Nanobody recognition of a cupin domain protein from Rhodobacterales

A glutamate stands out on a strand of this cupin domain protein from Rhodobacterales, offering a charged side chain and backbone hydrogen-bonding groups beside a patch of aromatic, aliphatic and proline residues. The binder at this site is a nanobody, examined here as a ranked series of variants. All structures and binding effects described are computed predictions rather than measurements.

Target sequence: MPYPDFITAFPSIDVPFPDDVVQTAVVKSEHGLVAFFTFPKDMELPTHAHGAQWGTVVEGEIELTIGGETKIYKAGDSYSIPAGVEHGALIKAGTRVIDAFEEADRYALKG

Starting nanobody: QVQLVESGGGMVQPGGSLRLSCAASGFTVIDSLMSWVRRAPGKGPEWVSTITGRVGIINYADSVKGRFTISRDNAKNTLYLQMNSLKPEDTALYYCAADKGYGPKLHWGQGTQVTVSS

The two are predicted to dock like this:
């Protein structure tokens, strides 16, 4: 089930990908950022690190590597990534996740 | 420091082929989200293709699917775009772009011009 219209109306992340590759909706405050992702197609997030992140799989499946340990996360599973820990993901087509970041400037947003 | 240098553009007749290259330095292409984006005269940027990460997951815009092939040579740290069956509509300035995870900062090259005309 897709996110409701009031969520998809939030600002999007400023990336060169069209909506049929990745869809984004973001709420931010001085304390952090929450991002709603939809991945219509298979995607990979290359290994990277930043401030702390928490997330949950709403629908679909991700293969998430955190600090060298790989697990498969499905709908209802959550993950916690400590600040500075390298992580990357393989994302299966049809996946939706919600990610929260302690860094309010994690992403640049479209106007 | 990150640098991206595109090459391989030129003038070609409809139905022809070109191979674009994007030489990368300051990071490794295999560990990045690498994209080709084009800008046609009088139009905004249009995403063309992406290859990402060590697995190398590839996606194409519908307008180029079946005609263009994205690839990379990890030993040369270089991204490629093989363009076949070129159409006048493919005329554009072609850029490569690099990203580590949907921002916050994208890195762009200066672009290479592709002109498809009789």
């Amino acid at each position: 089930m897709p996110y409701p219209d009031f969520i998809t109306a939030f600002p999007s992340i400023d990336v060169p990908f069209p909506d049929d590759v990745v869809q984004t909706a973001v709420v931010k405050s001085e304390h952090g950022l929450v991002a709603f992702f939809t991945f219509p197609k298979d995607m990979e997030l290359p290994t990277h690190a930043h401030g702390a992140q928490w997330g949950t799989v709403v629908e679909g499946e991700i293969e998430l590597t955190i600090g060298g340990e790989t697990k498969i996360y499905k709908a209802g599973d959550s993950y916690s990534i400590p600040a500075g820990v390298e992580h990357g993901a393989l994302i299966k087509a049809g996946t939706r996740v919600i990610d929260a970041f302690e860094e309010a400037d994690r992403y640049a947003l479209k106007g | 420091q990150v640098q991206l240098v595109e090459s391989g553009g030129g003038m070609v007749q409809p139905g022809g082929s070109l191979r674009l290259s994007c030489a990368a330095s300051g990071f490794t292409v295999i560990d990045s989200l690498m994209s080709w984006v084009r800008r046609a005269p009088g139009k905004g940027p249009e995403w063309v293709s992406t290859i990402t990460g060590r697995v190398g997951i590839i996606n194409y815009a519908d307008s180029v699917k079946g005609r263009f092939t994205i690839s990379r040579d990890n030993a040369k740290n270089t991204l490629y775009l093989q363009m076949n069956s070129l159409k006048p509509e493919d005329t554009a300035l072609y850029y490569c772009a690099a990203d580590k995870g949907y921002g916050p900062k994208l890195h762009w090259g200066q672009g290479t011009q592709v002109t498809v005309s009789s």

Residues are numbered sequentially along each chain, not by an antibody convention. Of the nanobody's three binding loops, CDR1 initially meets target Pro46, CDR2 runs alongside the glutamate, Glu44, and CDR3 reaches target Pro16, Arg106 and Tyr107. Trp47 of the nanobody framework rests against target Phe17, Pro18 and Val21. Each round makes mutations in the baseline, the best nanobody so far.

Round 1. Binder Ser35 changes to Asp, Val55 to Ile and Gly103 to Ala. Val55 forms a backbone hydrogen bond with target Glu44 and lies against it and Leu90, while Ser35 and Gly103 graze target Phe17 and Arg106, respectively. The combination is expected to reduce affinity and is set aside. The variant has no reliably modelled binding position, and no single mutation can be blamed.

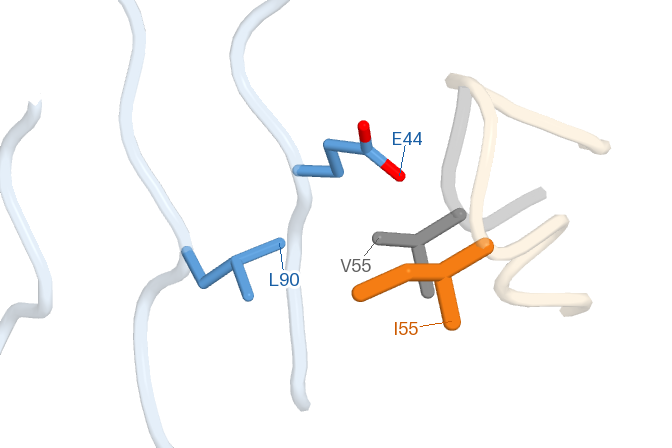
Val55 to Ile is shown near target Glu44 and Leu90, with the old side chain gray, the new one orange and target residues blue. The close-ups each come from a single predicted structure, whose polar contacts are dashed; the text goes by what most predictions agree on, which may be fewer bonds.

Round 2. The binder mutations are Ser32 to Val, Thr52 to Lys and Tyr102 to Met. Ser32 brushes target Pro46, Thr52 lightly meets target Met43 and Glu44, and Tyr102 has no consistent partner. The calculation strongly disfavors the set. Its placement is uncertain, so the loss cannot be traced to particular contacts.

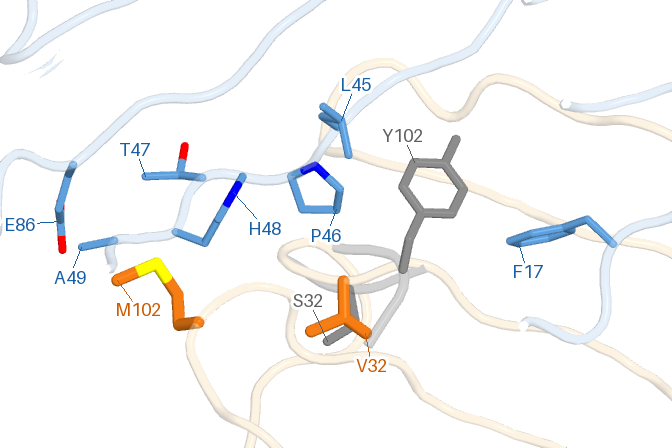
Tyr102 to Met and Ser32 to Val are overlaid on the baseline complex near target Phe17, Leu45 and Pro46.

Round 3. Thr52 to Tyr is combined with Asn59 to Glu and Gly101 to Ala. In the baseline, Thr52 skims target Met43 and Glu44, Asn59 skims target Lys41 and Asp42, and Gly101 makes a backbone hydrogen bond to target Arg106. The result is predicted to be severely damaging, with no dependable model of the complex. Crowding by the ring or lost glycine flexibility could contribute, but the effects are not separable.

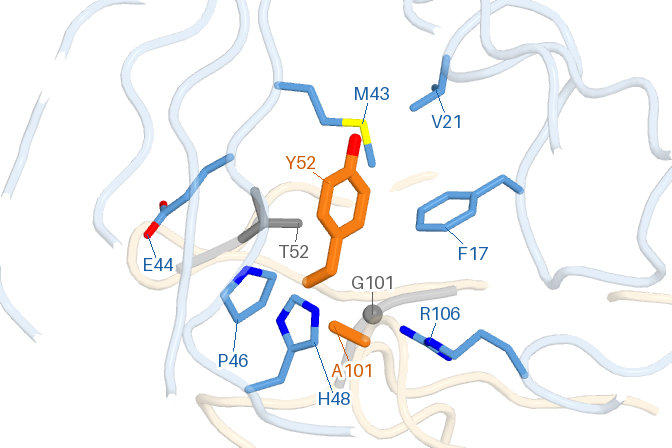
Thr52 to Tyr and Gly101 to Ala appear with target Met43, Glu44 and Arg106.

Round 4. Binder Ser35 changes to Asn, Thr52 to Ser and Gly53 to Ala. The original contacts are all marginal: Ser35 with target Phe17, Thr52 with target Met43 and Glu44, and Gly53 with target Glu44 and Pro46. Together the mutations are computed to be highly unfavorable. No clear binding mode emerges, leaving it unexplained why such modest chemical changes cost so much.

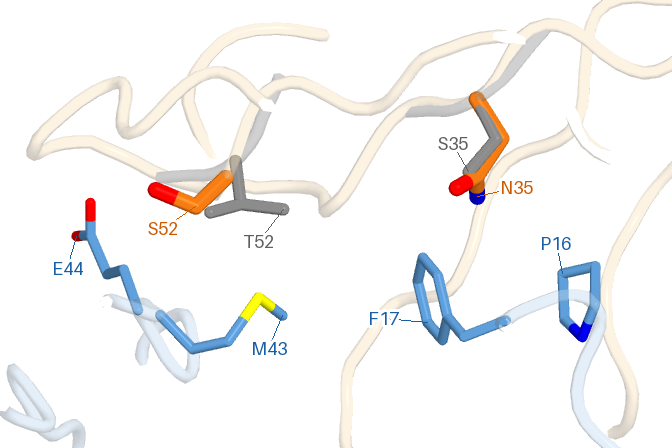
Thr52 to Ser and Ser35 to Asn are superimposed on the baseline complex beside target Phe17, Met43 and Glu44.

Round 5. Pro104 to Phe replaces a CDR3 residue that leans on target Tyr107. The mutation is predicted to be tolerated, ranking about level with the baseline, and is not carried forward. The phenyl ring reaches target Ile13, Val15 and Phe17 as well as Tyr107, and backbone hydrogen bonds appear from binder Gly56 to target Glu44 and from binder Tyr102 to target Arg106. A wider interface thus brings no clear gain, perhaps because losing proline's rigidity offsets the added packing.

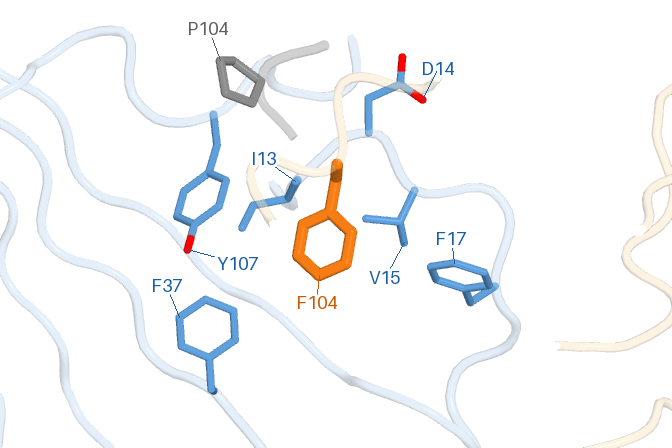
Pro104 to Phe is shown among target Ile13, Val15, Phe17 and Tyr107, with the baseline overlaid on the variant complex.

Round 6. Arg54 to Ser shortens a CDR2 residue whose backbone hydrogen-bonds to target Glu44. Affinity is expected to stay about the same, and the baseline keeps its arginine. Serine preserves the backbone bond and adds a hydrogen bond of its own to the glutamate. Since such different side chains perform alike, the backbone probably matters most here.

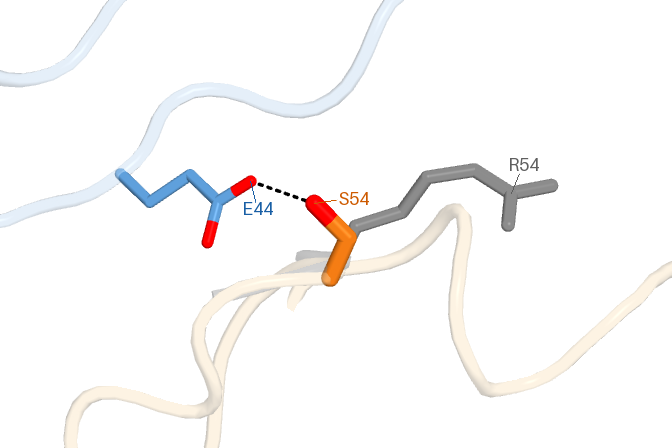
Arg54 to Ser is drawn beside target Glu44.

Round 7. Ile57 to Glu alters a CDR2 side chain lying across target Asp42, Met43 and Glu44. This is expected to reduce affinity sharply. The variant cannot be placed with confidence, but a plausible cause is that it trades nonpolar packing for a negative charge beside acidic target residues.

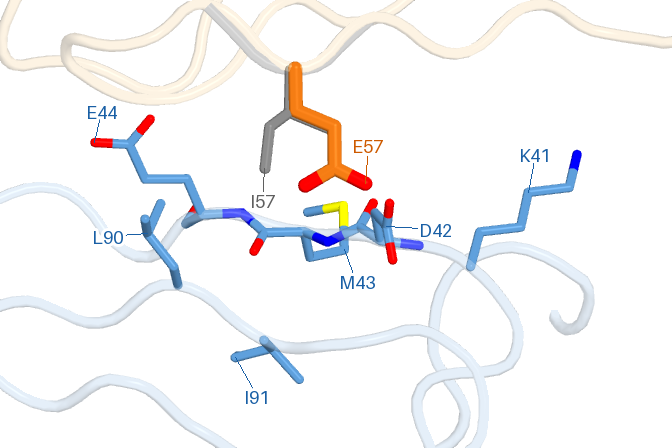
Ile57 to Glu is overlaid on the baseline complex near target Asp42, Met43 and Glu44.

Round 8. Binder Thr52, in slight contact with target Met43 and Glu44, changes to Asn. The mutation is heavily disfavored by the calculation, and the bound arrangement is unresolved. Threonine's small, branched side chain may support the shape of CDR2 in a way that asparagine cannot.

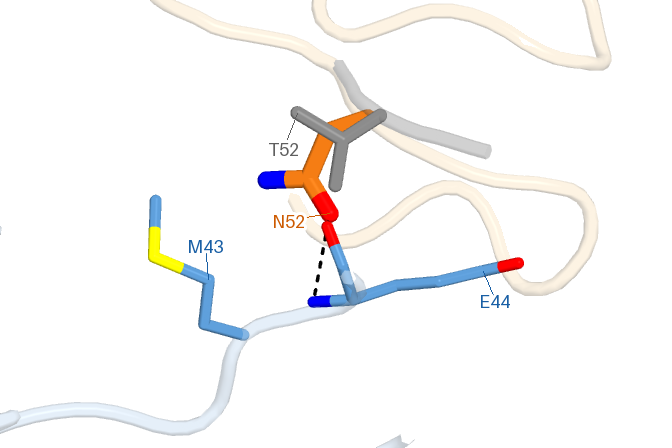
Thr52 to Asn appears beside target Met43 and Glu44.

Round 9. Thr52 to Glu varies the same binder residue at the fringe of target Met43 and Glu44. It is computed to be very unfavorable and yields no trustworthy geometry. Repulsion from target Glu44 may contribute, but neutral asparagine also fares badly, so the loss of threonine's particular shape is the more general inference.

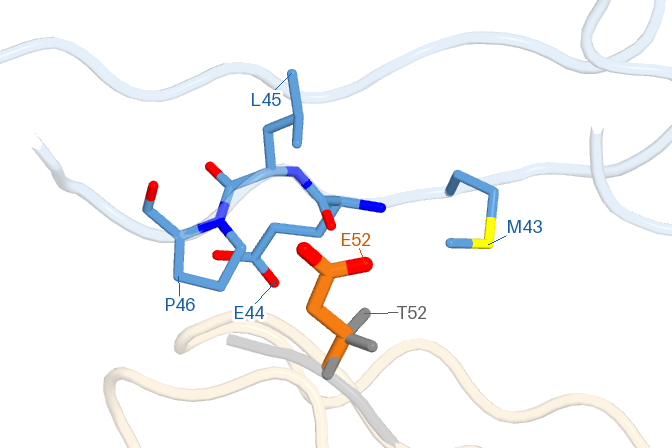
Thr52 to Glu is superimposed on the baseline complex along target Met43 through Pro46.

Round 10. The binder receives Ser35 to Ile, Val55 to Trp and Ile57 to His. Ser35 only grazes target Phe17, whereas Val55 and Ile57 between them cover target Asp42, Met43, Glu44 and Leu90, with Val55 also bonding to Glu44 through its backbone. The set is predicted to be highly damaging, and its orientation on the target is uncertain. Rings may fit poorly where the aliphatic side chains sit, although the change at position 35 could also be responsible.

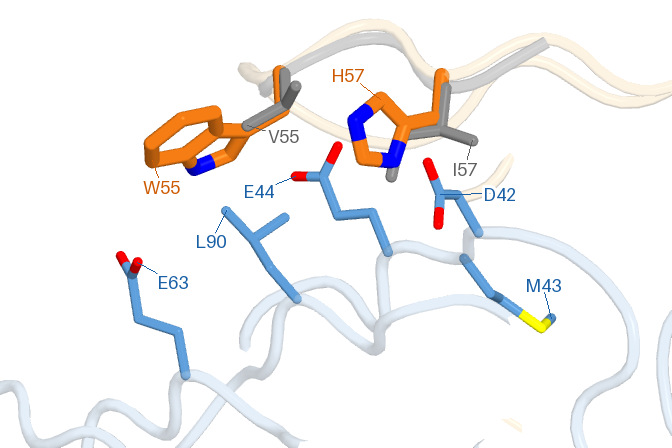
Val55 to Trp and Ile57 to His are shown with target Asp42, Met43, Glu44 and Leu90.

Round 11. Gly53 to Lys adds a side chain where CDR2 just reaches target Glu44 and Pro46. The calculation strongly disfavors it and finds no convincing complex. An opposite charge near the glutamate is apparently not enough, and lysine may be too long for the space.

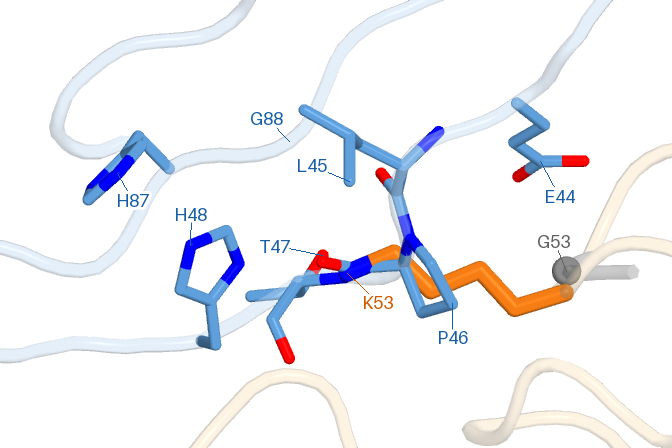
Gly53 to Lys is overlaid on the baseline complex near target Glu44, Leu45 and Pro46.

Round 12. Gly53 to His puts an imidazole ring at the same binder position, where glycine brushes target Glu44 and Pro46. The mutation is expected to reduce affinity greatly. Its contacts cannot be assigned reliably, but the rigid ring may be too bulky to settle against the strand.

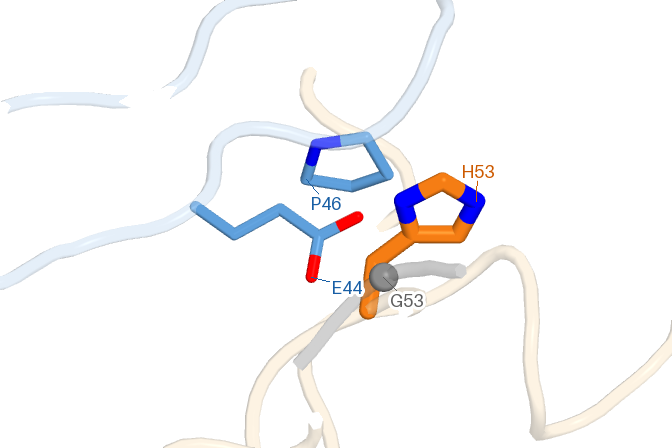
Gly53 to His is drawn with target Glu44 and Pro46.

Round 13. Gly53 to Asn puts an amide in place of the binder glycine that skims target Glu44 and Pro46. This is computed to be favorable and becomes the baseline. Asn53 hydrogen-bonds to target Glu44 and nestles against both it and Pro46. Binder Thr52 now bonds to and packs against the glutamate too, and binder Tyr102 gains contact with target Val22. Asparagine seems compact enough to fit where lysine and histidine do not, while offering a hydrogen-bond donor that may steady the neighboring interface.

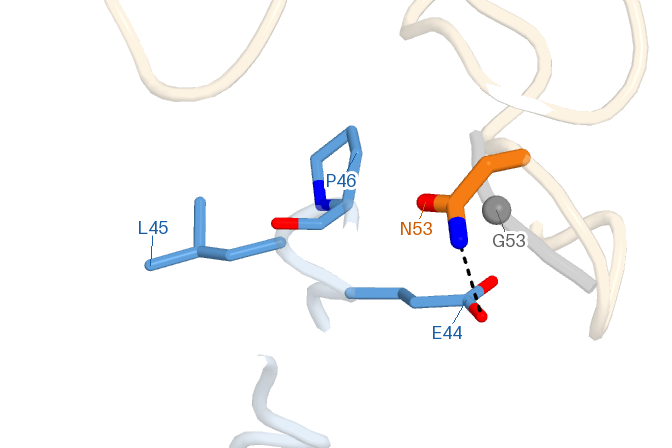
Gly53 to Asn is drawn with target Glu44, Leu45 and Pro46.

Round 14. Tyr102 to Phe removes a hydroxyl from CDR3. In the current baseline, the tyrosine sits in a pocket formed by target Val15, Phe17, Val22, Phe37, Phe39, Leu45 and Tyr107. The mutation is expected to enhance affinity greatly and is carried forward. Phenylalanine touches the same residues, and binder Pro104 gains packing against target Tyr107. The likely benefit lies in desolvation: burying a hydroxyl in nonpolar surroundings costs its hydrogen bonds to water, a penalty that a plain phenyl ring avoids.

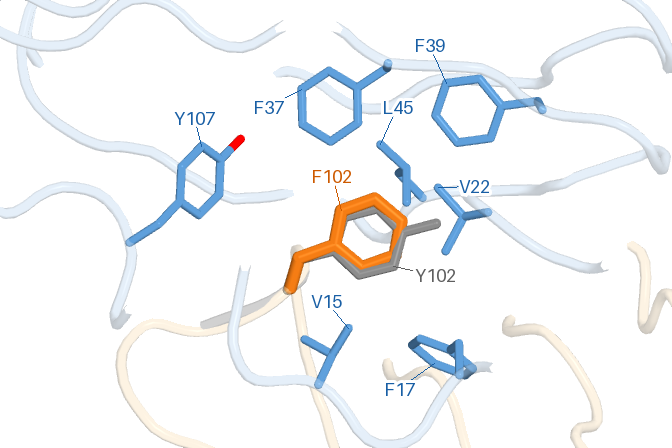
Tyr102 to Phe is shown among target Val15, Phe17, Val22, Phe37, Phe39, Leu45 and Tyr107.

Round 15. Phe102 to Ile substitutes an aliphatic side chain for the binder ring occupying that pocket. The change is predicted to be severely damaging, so phenylalanine stays. Isoleucine retains contact only with target Val15, Phe37 and Leu45, and binder Gly101 and Gly103 lose their backbone hydrogen bonds to target Arg106. Hydrophobicity alone appears insufficient, and the broad, flat ring probably both fills the pocket and positions the surrounding loop.

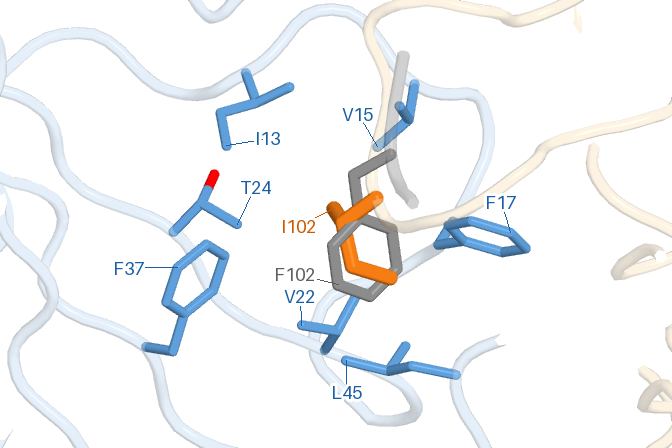
Phe102 to Ile is shown among target Val15, Phe17, Val22, Phe37 and Leu45.

Round 16. Ser32 to Ile enlarges a CDR1 residue in glancing contact with target Pro46. It is computed to be highly unfavorable and is dropped. Isoleucine likewise only grazes the proline, while packing is lost between binder Val37 and target Pro16 and between binder Pro104 and target Tyr107. The local contact does not explain the result, though the losses elsewhere suggest a shift in how the nanobody sits.

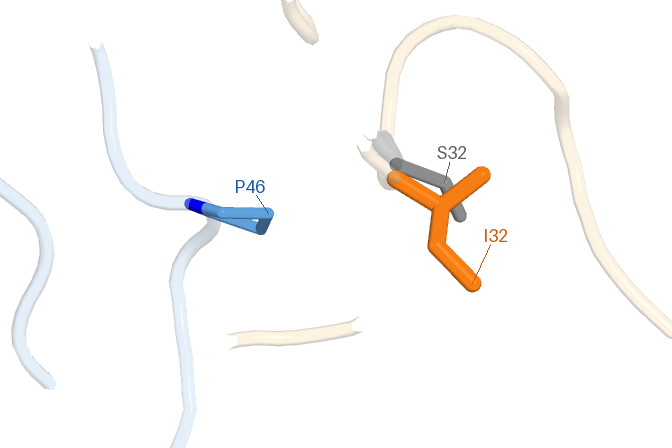
Ser32 to Ile appears beside target Pro46.

Round 17. Leu33 to Phe changes the CDR1 side chain that rests on target Pro46. The calculation disfavors it by a wide margin, and leucine is retained. No well-defined complex is obtained, but the larger, stiffer ring may not fit the space that leucine occupies against the proline.

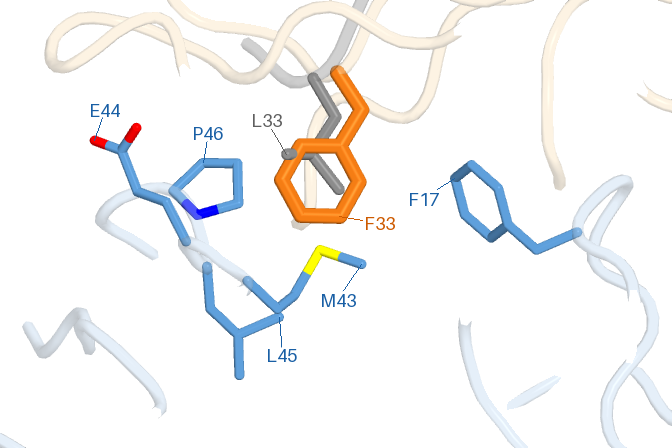
Leu33 to Phe is drawn with target Phe17, Leu45 and Pro46.

Round 18. Binder Ser32 changes to Tyr, Arg54 to Lys and Gly56 to Ser. Ser32 lightly meets target Pro46, Arg54 has a backbone hydrogen bond to target Glu44, and Gly56 brushes the same glutamate. The combination is predicted to be advantageous and becomes the baseline. Each new residue keeps its predecessor's contacts, while binder Lys100 gains a hydrogen bond to the backbone of target Thr47. The benefit may be an indirect adjustment of the loops and cannot be credited to any one mutation.

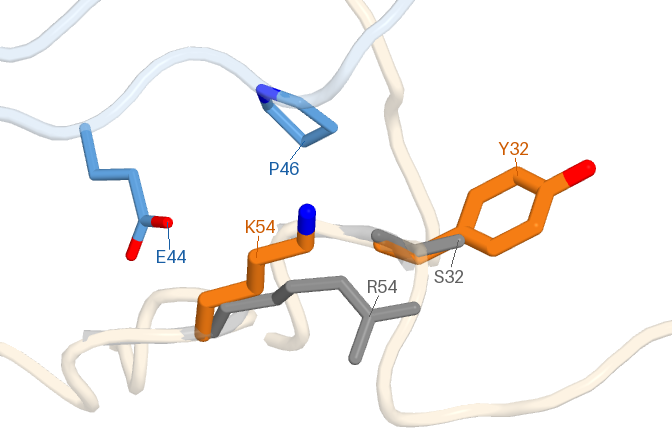
Arg54 to Lys and Ser32 to Tyr appear with target Glu44 and Pro46.

The best design overall is that of round 18, which carries Ser32 to Tyr, Gly53 to Asn, Arg54 to Lys, Gly56 to Ser and Tyr102 to Phe. The calculation favors it far above the starting nanobody and models its interface with confidence.

Final nanobody: QVQLVESGGGMVQPGGSLRLSCAASGFTVIDYLMSWVRRAPGKGPEWVSTITNKVSIINYADSVKGRFTISRDNAKNTLYLQMNSLKPEDTALYYCAADKGFGPKLHWGQGTQVTVSS

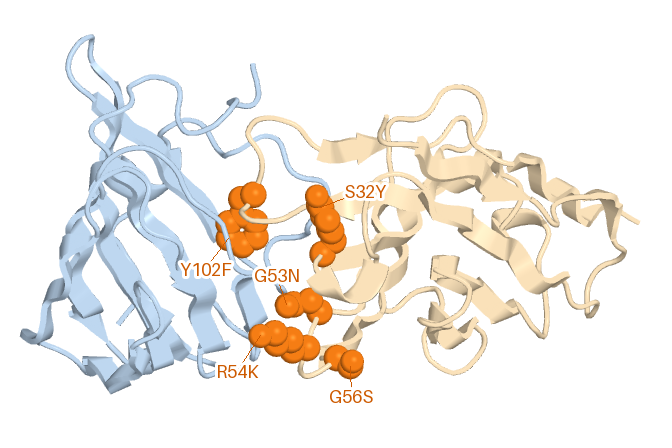
The whole final complex is shown with the target pale blue, the binder pale orange and the side chains that differ from the start as orange spheres.

Against this target, the predictions favor a binder that combines a nonpolar anchor with a hydrogen-bonded edge. The anchor is phenylalanine at binder position 102, much preferred to tyrosine or isoleucine in the pocket around target Phe17, Phe37, Phe39 and Leu45, with flanking glycines that bond through their backbones to target Arg106. The edge is CDR2, which engages target Glu44 through the backbone of positions 53 to 55 and the compact polar side chains of Thr52 and Asn53, while position 54 accepts some variety. Nonpolar packing completes the modelled interface: binder Leu33 on target Pro46, binder Val55 and Ile57 along the target strand, and binder Val37, Trp47, Thr50, Leu106 and Trp108 around the target loop bearing Pro16 and Phe17.

The predictions argue against giving the binder an acidic residue at 57, a long or bulky one at 53, isoleucine at 32 or phenylalanine at 33, and against replacing Thr52. They favor side chains matched to the local shape and polarity over those that merely add size or contacts.